Interviewer: The target is a Cupin type-2 domain-containing protein, with this sequence: MLAAKSEVQVDNEEVRVTEWRLAPGSATGHHTHGMDYVIVPVVAGEMTIVAPNGERSKAQLAAGKSYFRKAGVQHDVLNETSTEIVFLEIELKP

The starting nanobody is: EVQLQASGGGLVQAGGSLRLSCAASGRTLDIKATAWFRQAPGKEREFVTAINSIDGKTSYTDSVKGRFTISRDNAKNTVYLEMNSLKPEDTAVYYCATLGGPPLDNLRSADWYDYWGQGTQVTVSS

Structure prediction before any mutation:
């Protein structure tokens, strides 16, 4: 399993911004989000999202079409496509 | 913040009907999907049905297809579950939940949903 690459761009008292680059066939690894967060797609593509129980779903990311999620989300995010997906993750500190 | 109020449960004889409501309040403009889950005593919570708020597509677990119908009233920010031909096996607490992220093609996992209602009891006697 190829690991997705991440780079922290901002980390201050208010927010943490991480760029995620998902090469074809890569995955973030299963994780739990400890903070509310916004996702900002930069390079569009189809993510595969895997729940803790193995249930799978696909989400189409469109560049610039942001969305918000509450803390507590648990999943693995995979790129099962042939092109790189890039998004920013903006975590909101309490 | 979104708050969800599930209501409409009760005691009904097998073969009967009930209509559940899931009323959303607060910041409801970001709801992308709404689902119903149920949990019988001693069982894990299971998916019942969902409606995609963007395109209106619905999905149902196999055991309720043809008997249950999910619908949405945008003016009232309310999602309904019409339950017909009820069976004792449908006895459970029914919970509604909403997703604020992008619409997913598979809405069946409880892990996708951000906000949950308190639940409403449905009891079907034989």

Designer: All structures and binding outcomes here are computed, not measured.

Interviewer: Numbering sequentially along each chain, what do the binder mutations Gly101Leu, Asp105Trp, Asp111Trp and Trp112Glu do in CDR3?

Designer: They are predicted to weaken binding greatly, so the start remains our reference, the best design so far. Originally, Asp105 hydrogen-bonds to target Ser57 and Lys58, and Trp112 covers a patch including target Ile49 and Ala51. The mutant cannot be placed reliably, and no single mutation can be blamed.

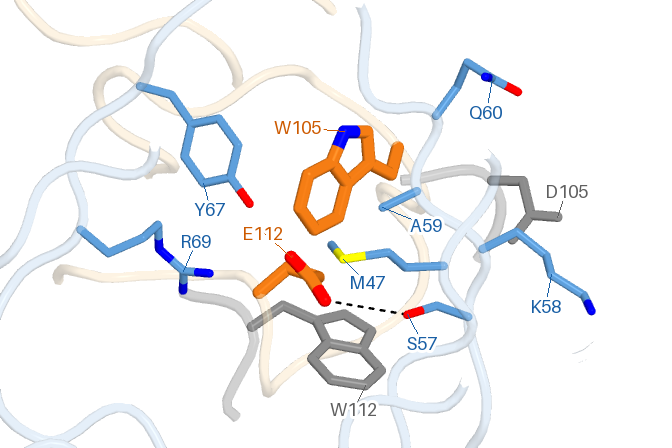
Trp112Glu and Asp105Trp with target Ser57, Lys58 and Arg69, showing old side chains in gray, new ones in orange and target residues in blue. The close-ups each come from a single predicted structure, whose polar contacts are dashed; the discussion ignores those that don't recur across predictions.

Interviewer: What about Trp112Phe alone?

Designer: It is predicted to bind better and becomes the reference. The smaller ring still lies against target Ala51, Glu55 and Ser57, and the backbone still hydrogen-bonds to target Arg69. Contacts with target Ile49, Val50 and Arg56 go. Phenylalanine may fit more comfortably, though the contacts alone do not explain the gain.

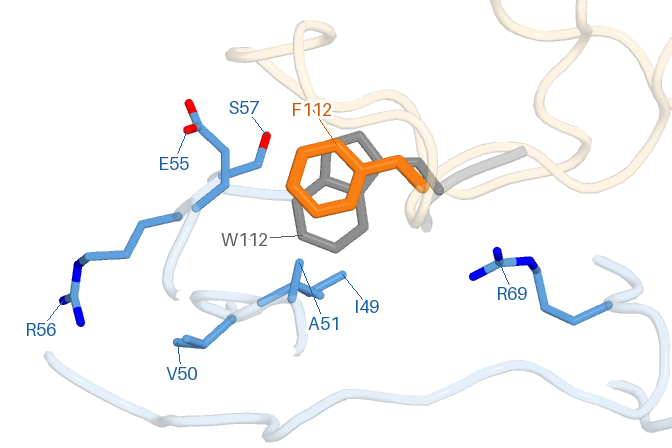
Trp112Phe with target Ile49, Ala51, Glu55, Ser57 and Arg69.

Interviewer: And adding Gly101Leu, Leu104Ala, Ser109Asp and Asp114Gln?

Designer: That design is predicted to bind far worse. It shortens Leu104, which rests on target Ser57 and Ala59, puts a negative charge beside target Glu55, and removes the charge that pairs Asp114 with target Arg69. Any of these could matter, but there is no dependable complex to inspect.

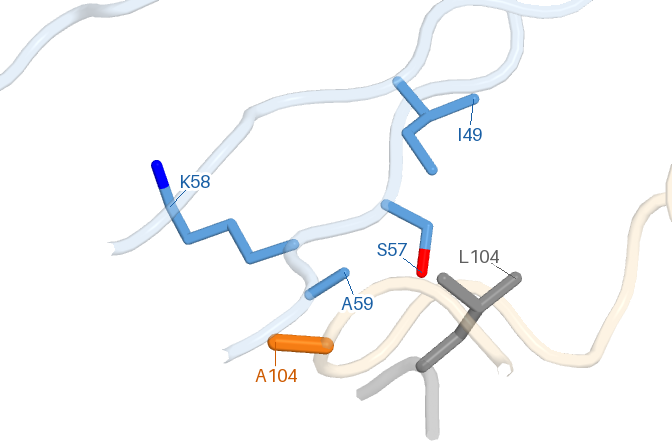
Leu104Ala, overlaid on the reference pose, with target Ser57 and Ala59.

Interviewer: How does Tyr113Phe fare, also in CDR3?

Designer: It is predicted to improve binding and joins Phe112 in the reference. The tyrosine has no lasting target contact, and phenylalanine only grazes target Arg69. Removing the hydroxyl might help the loop settle, but direct contacts offer little explanation.

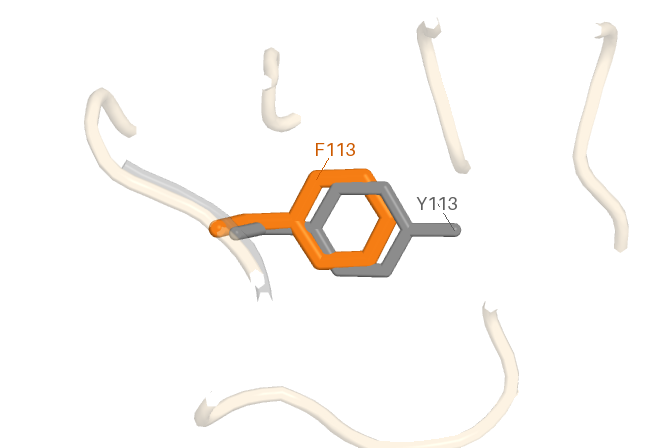
Tyr113Phe, with no target residue near enough to draw.

Interviewer: What happens with Asp114Asn?

Designer: Binding is predicted to weaken, so aspartate stays. It forms a salt bridge with target Arg69 and a hydrogen bond to the backbone of target Lys70. Asparagine hydrogen-bonds to that arginine and the backbone of target Phe68 instead. Since the two side chains are similar in size, the negative charge probably matters beside these basic residues.

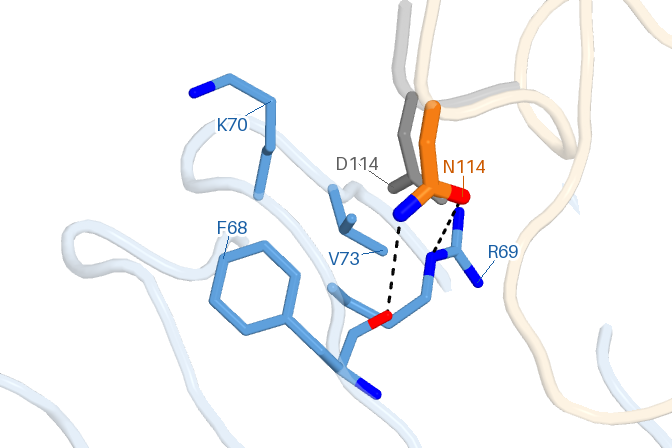
Asp114Asn with target Phe68, Arg69 and Lys70.

Interviewer: And Ala110Glu?

Designer: Predicted binding is about the same, and the reference keeps alanine. Neither residue at this CDR3 position holds a contact with the target, so the added charge apparently finds no partner.

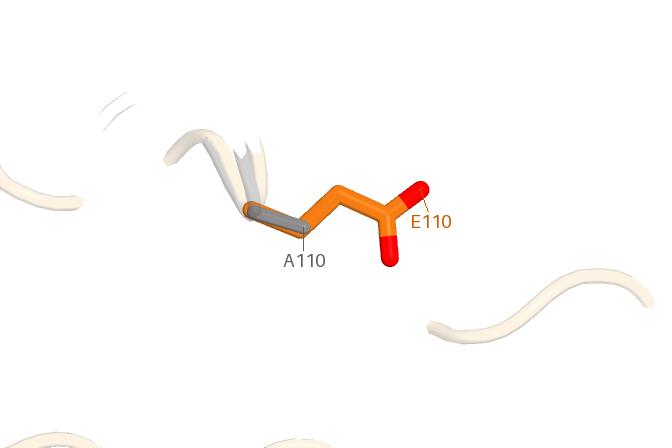
Ala110Glu, with no target residue within drawing range.

Interviewer: What does Asp114Trp do?

Designer: It is predicted to impair binding severely. Tryptophan lies against target Lys70, Ala71 and Gly72, but target Arg69 loses both the salt bridge and its hydrogen bond with the backbone of binder Phe112. New packing seems a poor substitute for those polar interactions.

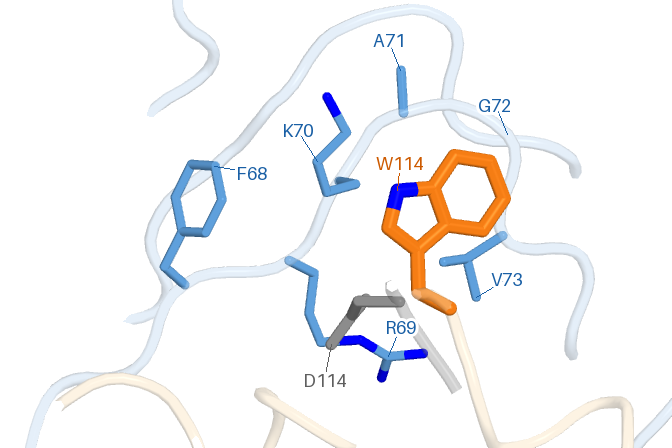
Asp114Trp with target Arg69, Lys70, Ala71 and Gly72.

Interviewer: Suppose we combine Leu29Ser and Lys32Leu in CDR1, Ser53Phe in CDR2 and Gly100Leu in CDR3?

Designer: Together they are predicted to strengthen binding, and all four enter the reference. None of the new residues steadily touches the target, and of the old ones only Gly100 brushes it. Elsewhere, binder Pro102 gains contact with target Leu61, while binder Pro103 settles against target Gln60 and forms a backbone-to-backbone hydrogen bond with it.

Binder Glu1 loses a salt bridge to target Lys70, and Phe112 loses its backbone bond to target Arg69. The benefit may come indirectly, through the way CDR3 sits, and cannot be assigned to one mutation.

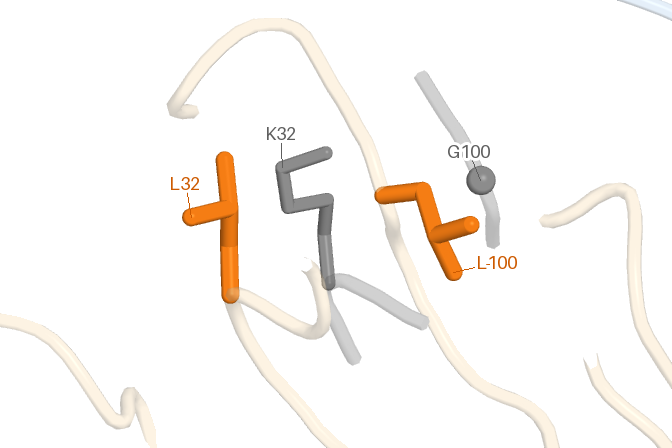
Gly100Leu and Lys32Leu, with no target residue close enough to show.

Interviewer: What about Tyr115Phe?

Designer: Predicted binding is essentially unchanged, so tyrosine stays. Both rings rest on target Phe68, and phenylalanine also reaches target Lys70. The hydroxyl looks dispensable at this end of CDR3.

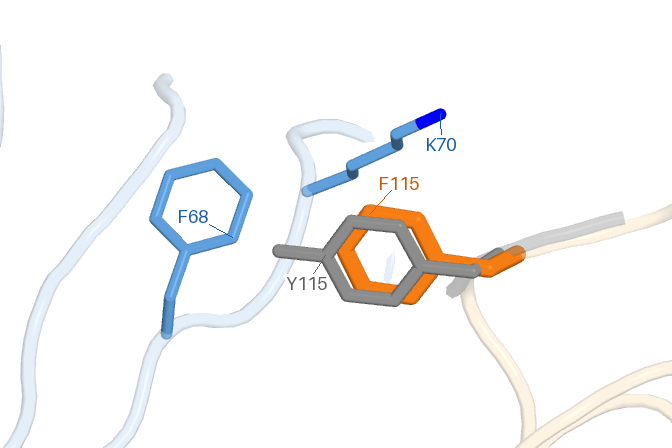
Tyr115Phe with target Phe68 and Lys70.

Interviewer: How about Ser29Tyr, Pro102Val, Pro103Gly and Asp105Thr?

Designer: This design is predicted to bind much worse, and its placement is uncertain. In the reference, the two prolines and Asp105 follow the target strand from Ser57 to Leu61. Proline restricts backbone motion, so replacing both could loosen that stretch, although the other mutations may contribute.

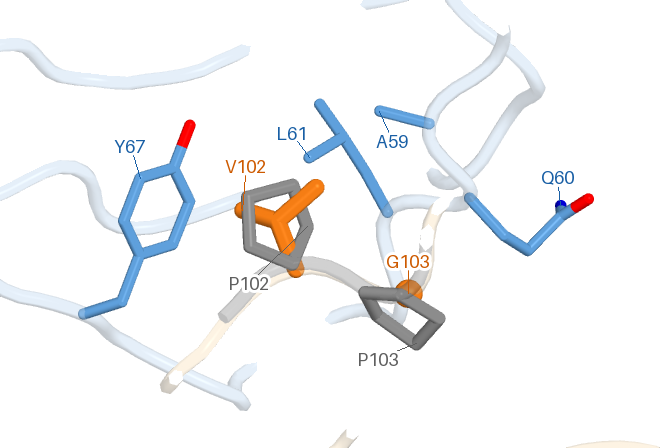
Pro102Val and Pro103Gly with target Ala59, Gln60, Leu61 and Tyr67.

Interviewer: And Asp105Tyr, Arg108Trp, Phe113Val and Tyr115Val?

Designer: They are predicted to weaken binding sharply. Bulky rings replace Asp105, which bonds to target Ser57 and Lys58, and Arg108, which leans on target Glu55. The ring against target Phe68 also goes. Without a trustworthy bound structure, the new contacts are unknown.

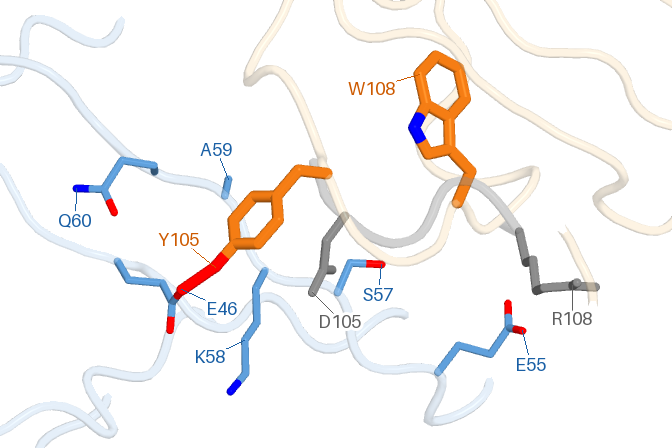
Asp105Tyr and Arg108Trp with target Glu55, Ser57 and Lys58.

Interviewer: What comes of Gly101Trp, Pro103Arg, Asn106His and Arg108Ile?

Designer: The combination is predicted to impair binding heavily, with no clear bound arrangement. In the reference, Asn106 hydrogen-bonds to target Glu55, Arg56 and Ser57, and Pro103 pairs with target Gln60. Disturbing both ends of that row of bonds is one plausible cause, and crowding at binder position 101 is another.

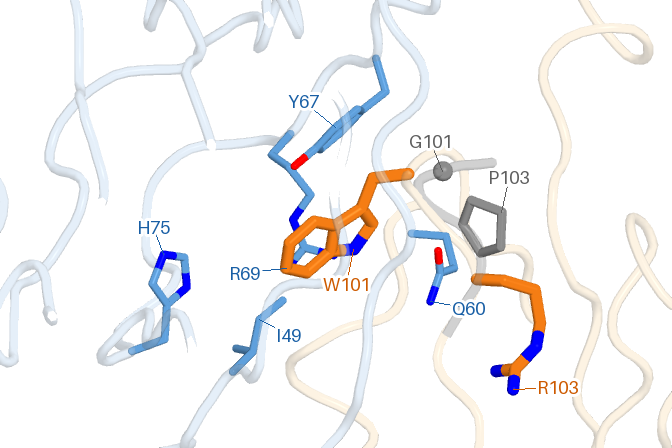
Gly101Trp and Pro103Arg with target Gln60, Tyr67 and Arg69.

Interviewer: Then Gly101Arg, Leu104Met, Asp111Met and Phe112Arg?

Designer: That set is predicted to bind far worse. Gly101 and Asp111 both sit by target Arg69, so adding arginines while removing an acid could create repulsion. The ring on target Ala51 disappears too. This remains inference, because the mutant has no reliable placement.

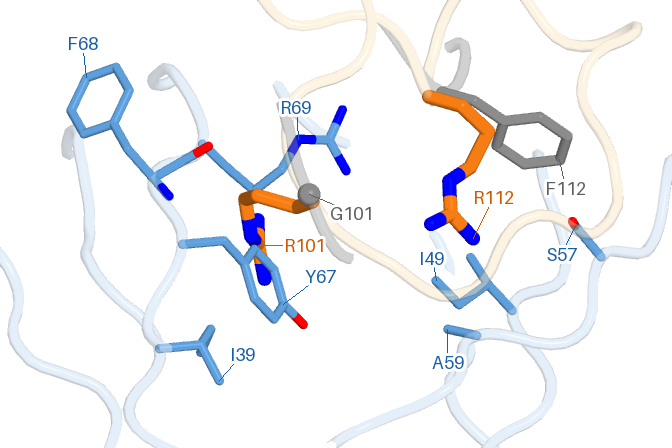
Phe112Arg and Gly101Arg, overlaid on the reference pose, with target Ile49, Ser57, Tyr67 and Arg69.

Interviewer: What does Pro102Tyr do by itself?

Designer: It is predicted to weaken binding greatly. Proline nestles against target Ala59, Leu61 and Tyr67. Tyrosine trades the Leu61 contact for target Met47 and a hydrogen bond to target Arg69, but binder Pro103 loses its hold on target Gln60, and Asp114 its bond to target Lys70. The larger residue seems to make contacts at its neighbors' expense.

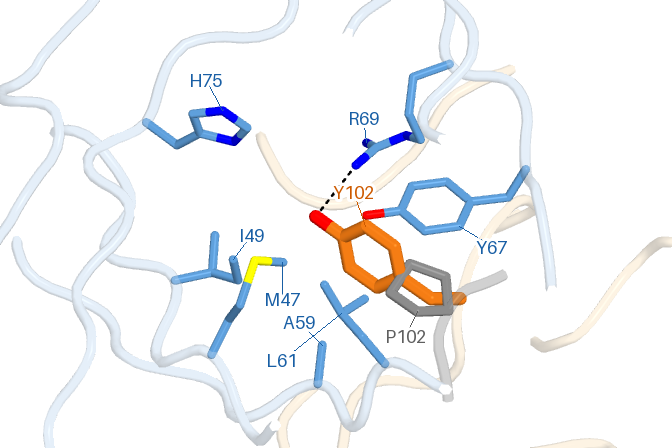
Pro102Tyr with target Met47, Ala59, Leu61, Tyr67 and Arg69.

Interviewer: How do Leu32Asn, Leu100Gly, Pro103Val and Phe112Tyr fare?

Designer: The design is predicted to bind much worse. Tyr112 adds hydrogen bonds with target Glu55 and Arg69, but Val103 lacks proline's backbone bond to target Gln60, and Pro102 leaves target Leu61. Losing those strand contacts may outweigh the additions, though the tyrosine cannot be judged separately.

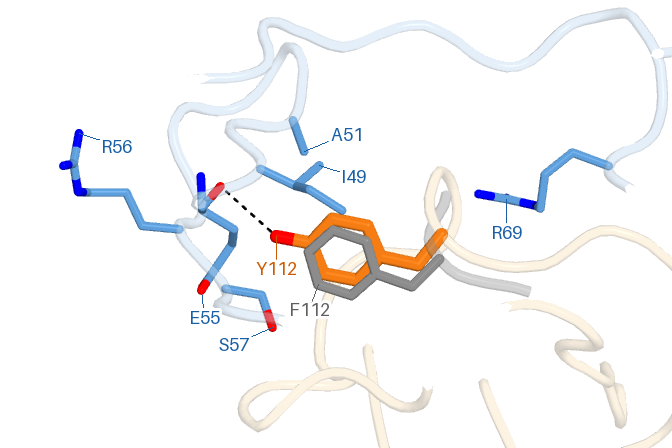
Phe112Tyr with target Ile49, Ala51, Glu55, Ser57 and Arg69.

Interviewer: And Asn106Tyr?

Designer: It is predicted to impair binding. Tyrosine keeps the packing on target Glu55 and Ser57 and the backbone bond to the latter, but loses asparagine's hydrogen bonds to target Glu55 and Arg56. The binder's prolines also change partners, leaving target Gln60 and Leu61. A small amide appears better suited to this polar stretch.

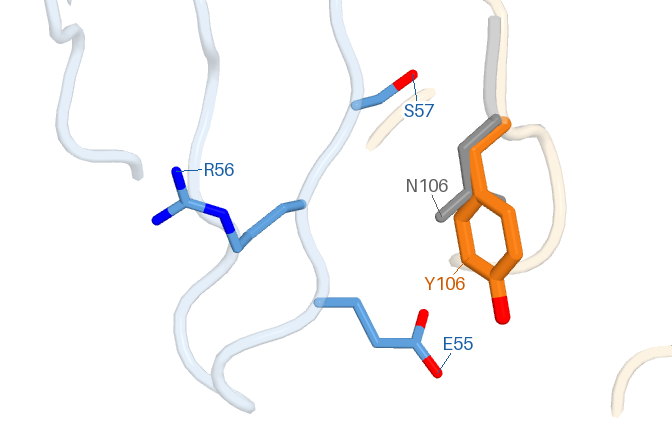
Asn106Tyr with target Glu55, Arg56 and Ser57.

Interviewer: What about Phe113His?

Designer: Binding is predicted to weaken drastically, and the complex becomes uncertain. Phenylalanine only skims target Arg69, so contacts do not explain this. Tyrosine and histidine are both more polar and both fare worse, suggesting that a nonpolar ring supports the loop.

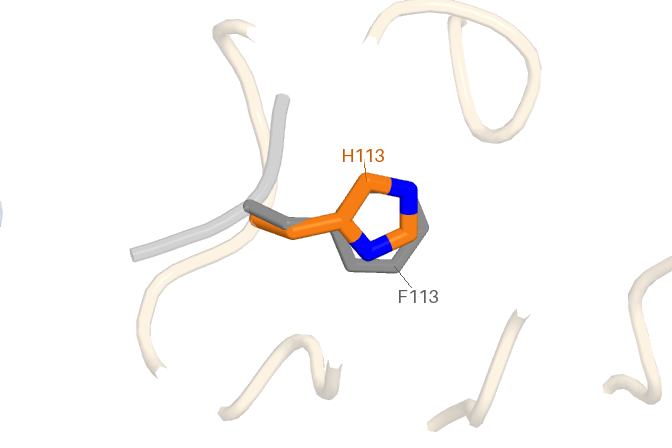
Phe113His, overlaid on the reference pose, with no target residue near enough to draw.

Interviewer: And Gly101Ser?

Designer: It is predicted to bind far worse, with no convincing position on the target. Glycine makes only glancing contact with target Tyr67 and Arg69. There may be no room for a side chain, or the loop may need backbone angles that favor glycine. Either would fit the combinations carrying leucine, tryptophan or arginine here.

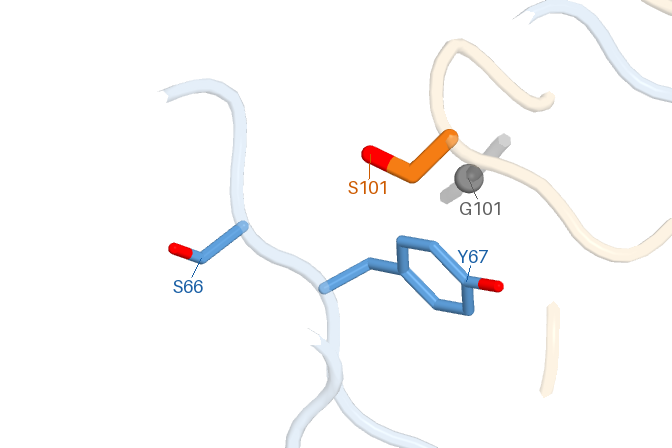
Gly101Ser with target Ser66 and Tyr67.

Interviewer: What happens with Tyr115Ile?

Designer: This mutation is predicted to weaken binding. Isoleucine contacts target Lys70 instead of Phe68, while binder Asp114 loses its packing and hydrogen bond with that lysine. Since phenylalanine is tolerated, the aromatic ring is probably the useful feature.

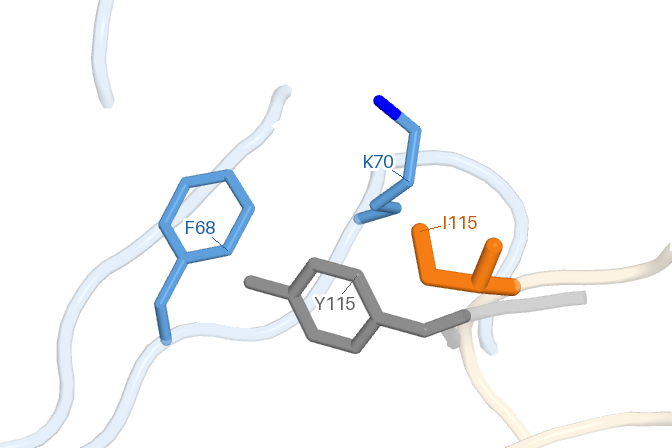
Tyr115Ile with target Phe68 and Lys70.

Interviewer: Which design is best overall?

Designer: The reference carrying Leu29Ser, Lys32Leu, Ser53Phe, Gly100Leu, Trp112Phe and Tyr113Phe. It is predicted to bind far better than the start, with a confidently modelled interface. Its sequence is: EVQLQASGGGLVQAGGSLRLSCAASGRTSDILATAWFRQAPGKEREFVTAINFIDGKTSYTDSVKGRFTISRDNAKNTVYLEMNSLKPEDTAVYYCATLLGPPLDNLRSADFFDYWGQGTQVTVSS

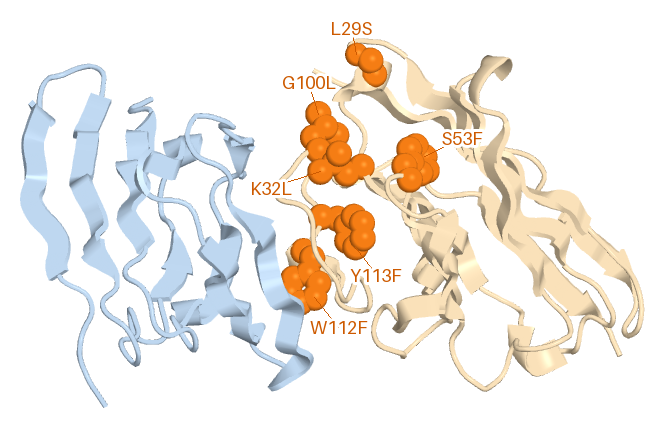
The final complex, with the target in pale blue, the binder in pale orange and side chains that differ from the start as orange spheres.

Interviewer: So what does this target want from a binder?

Designer: The predictions favor a CDR3 that follows the target strand from Glu55 to Leu61. On the binder, that means glycine at 101, compact prolines at 102 and 103, and a hydrogen-bonding amide at 106. Leu104 supplies packing and Asp105 hydrogen bonds, although neither is mutated alone.

Further along the binder, they favor phenylalanine over tryptophan at 112, a nonpolar ring at 113, a negative charge at 114 for target Arg69, and an aromatic ring at 115 for target Phe68. Mutations outside the contact surface can also help, at least as a group. They disfavor a side chain at 101, bulky rings at 102, 106 or 114, and new contacts that cost the backbone pairing with target Gln60 or the salt bridge with target Arg69.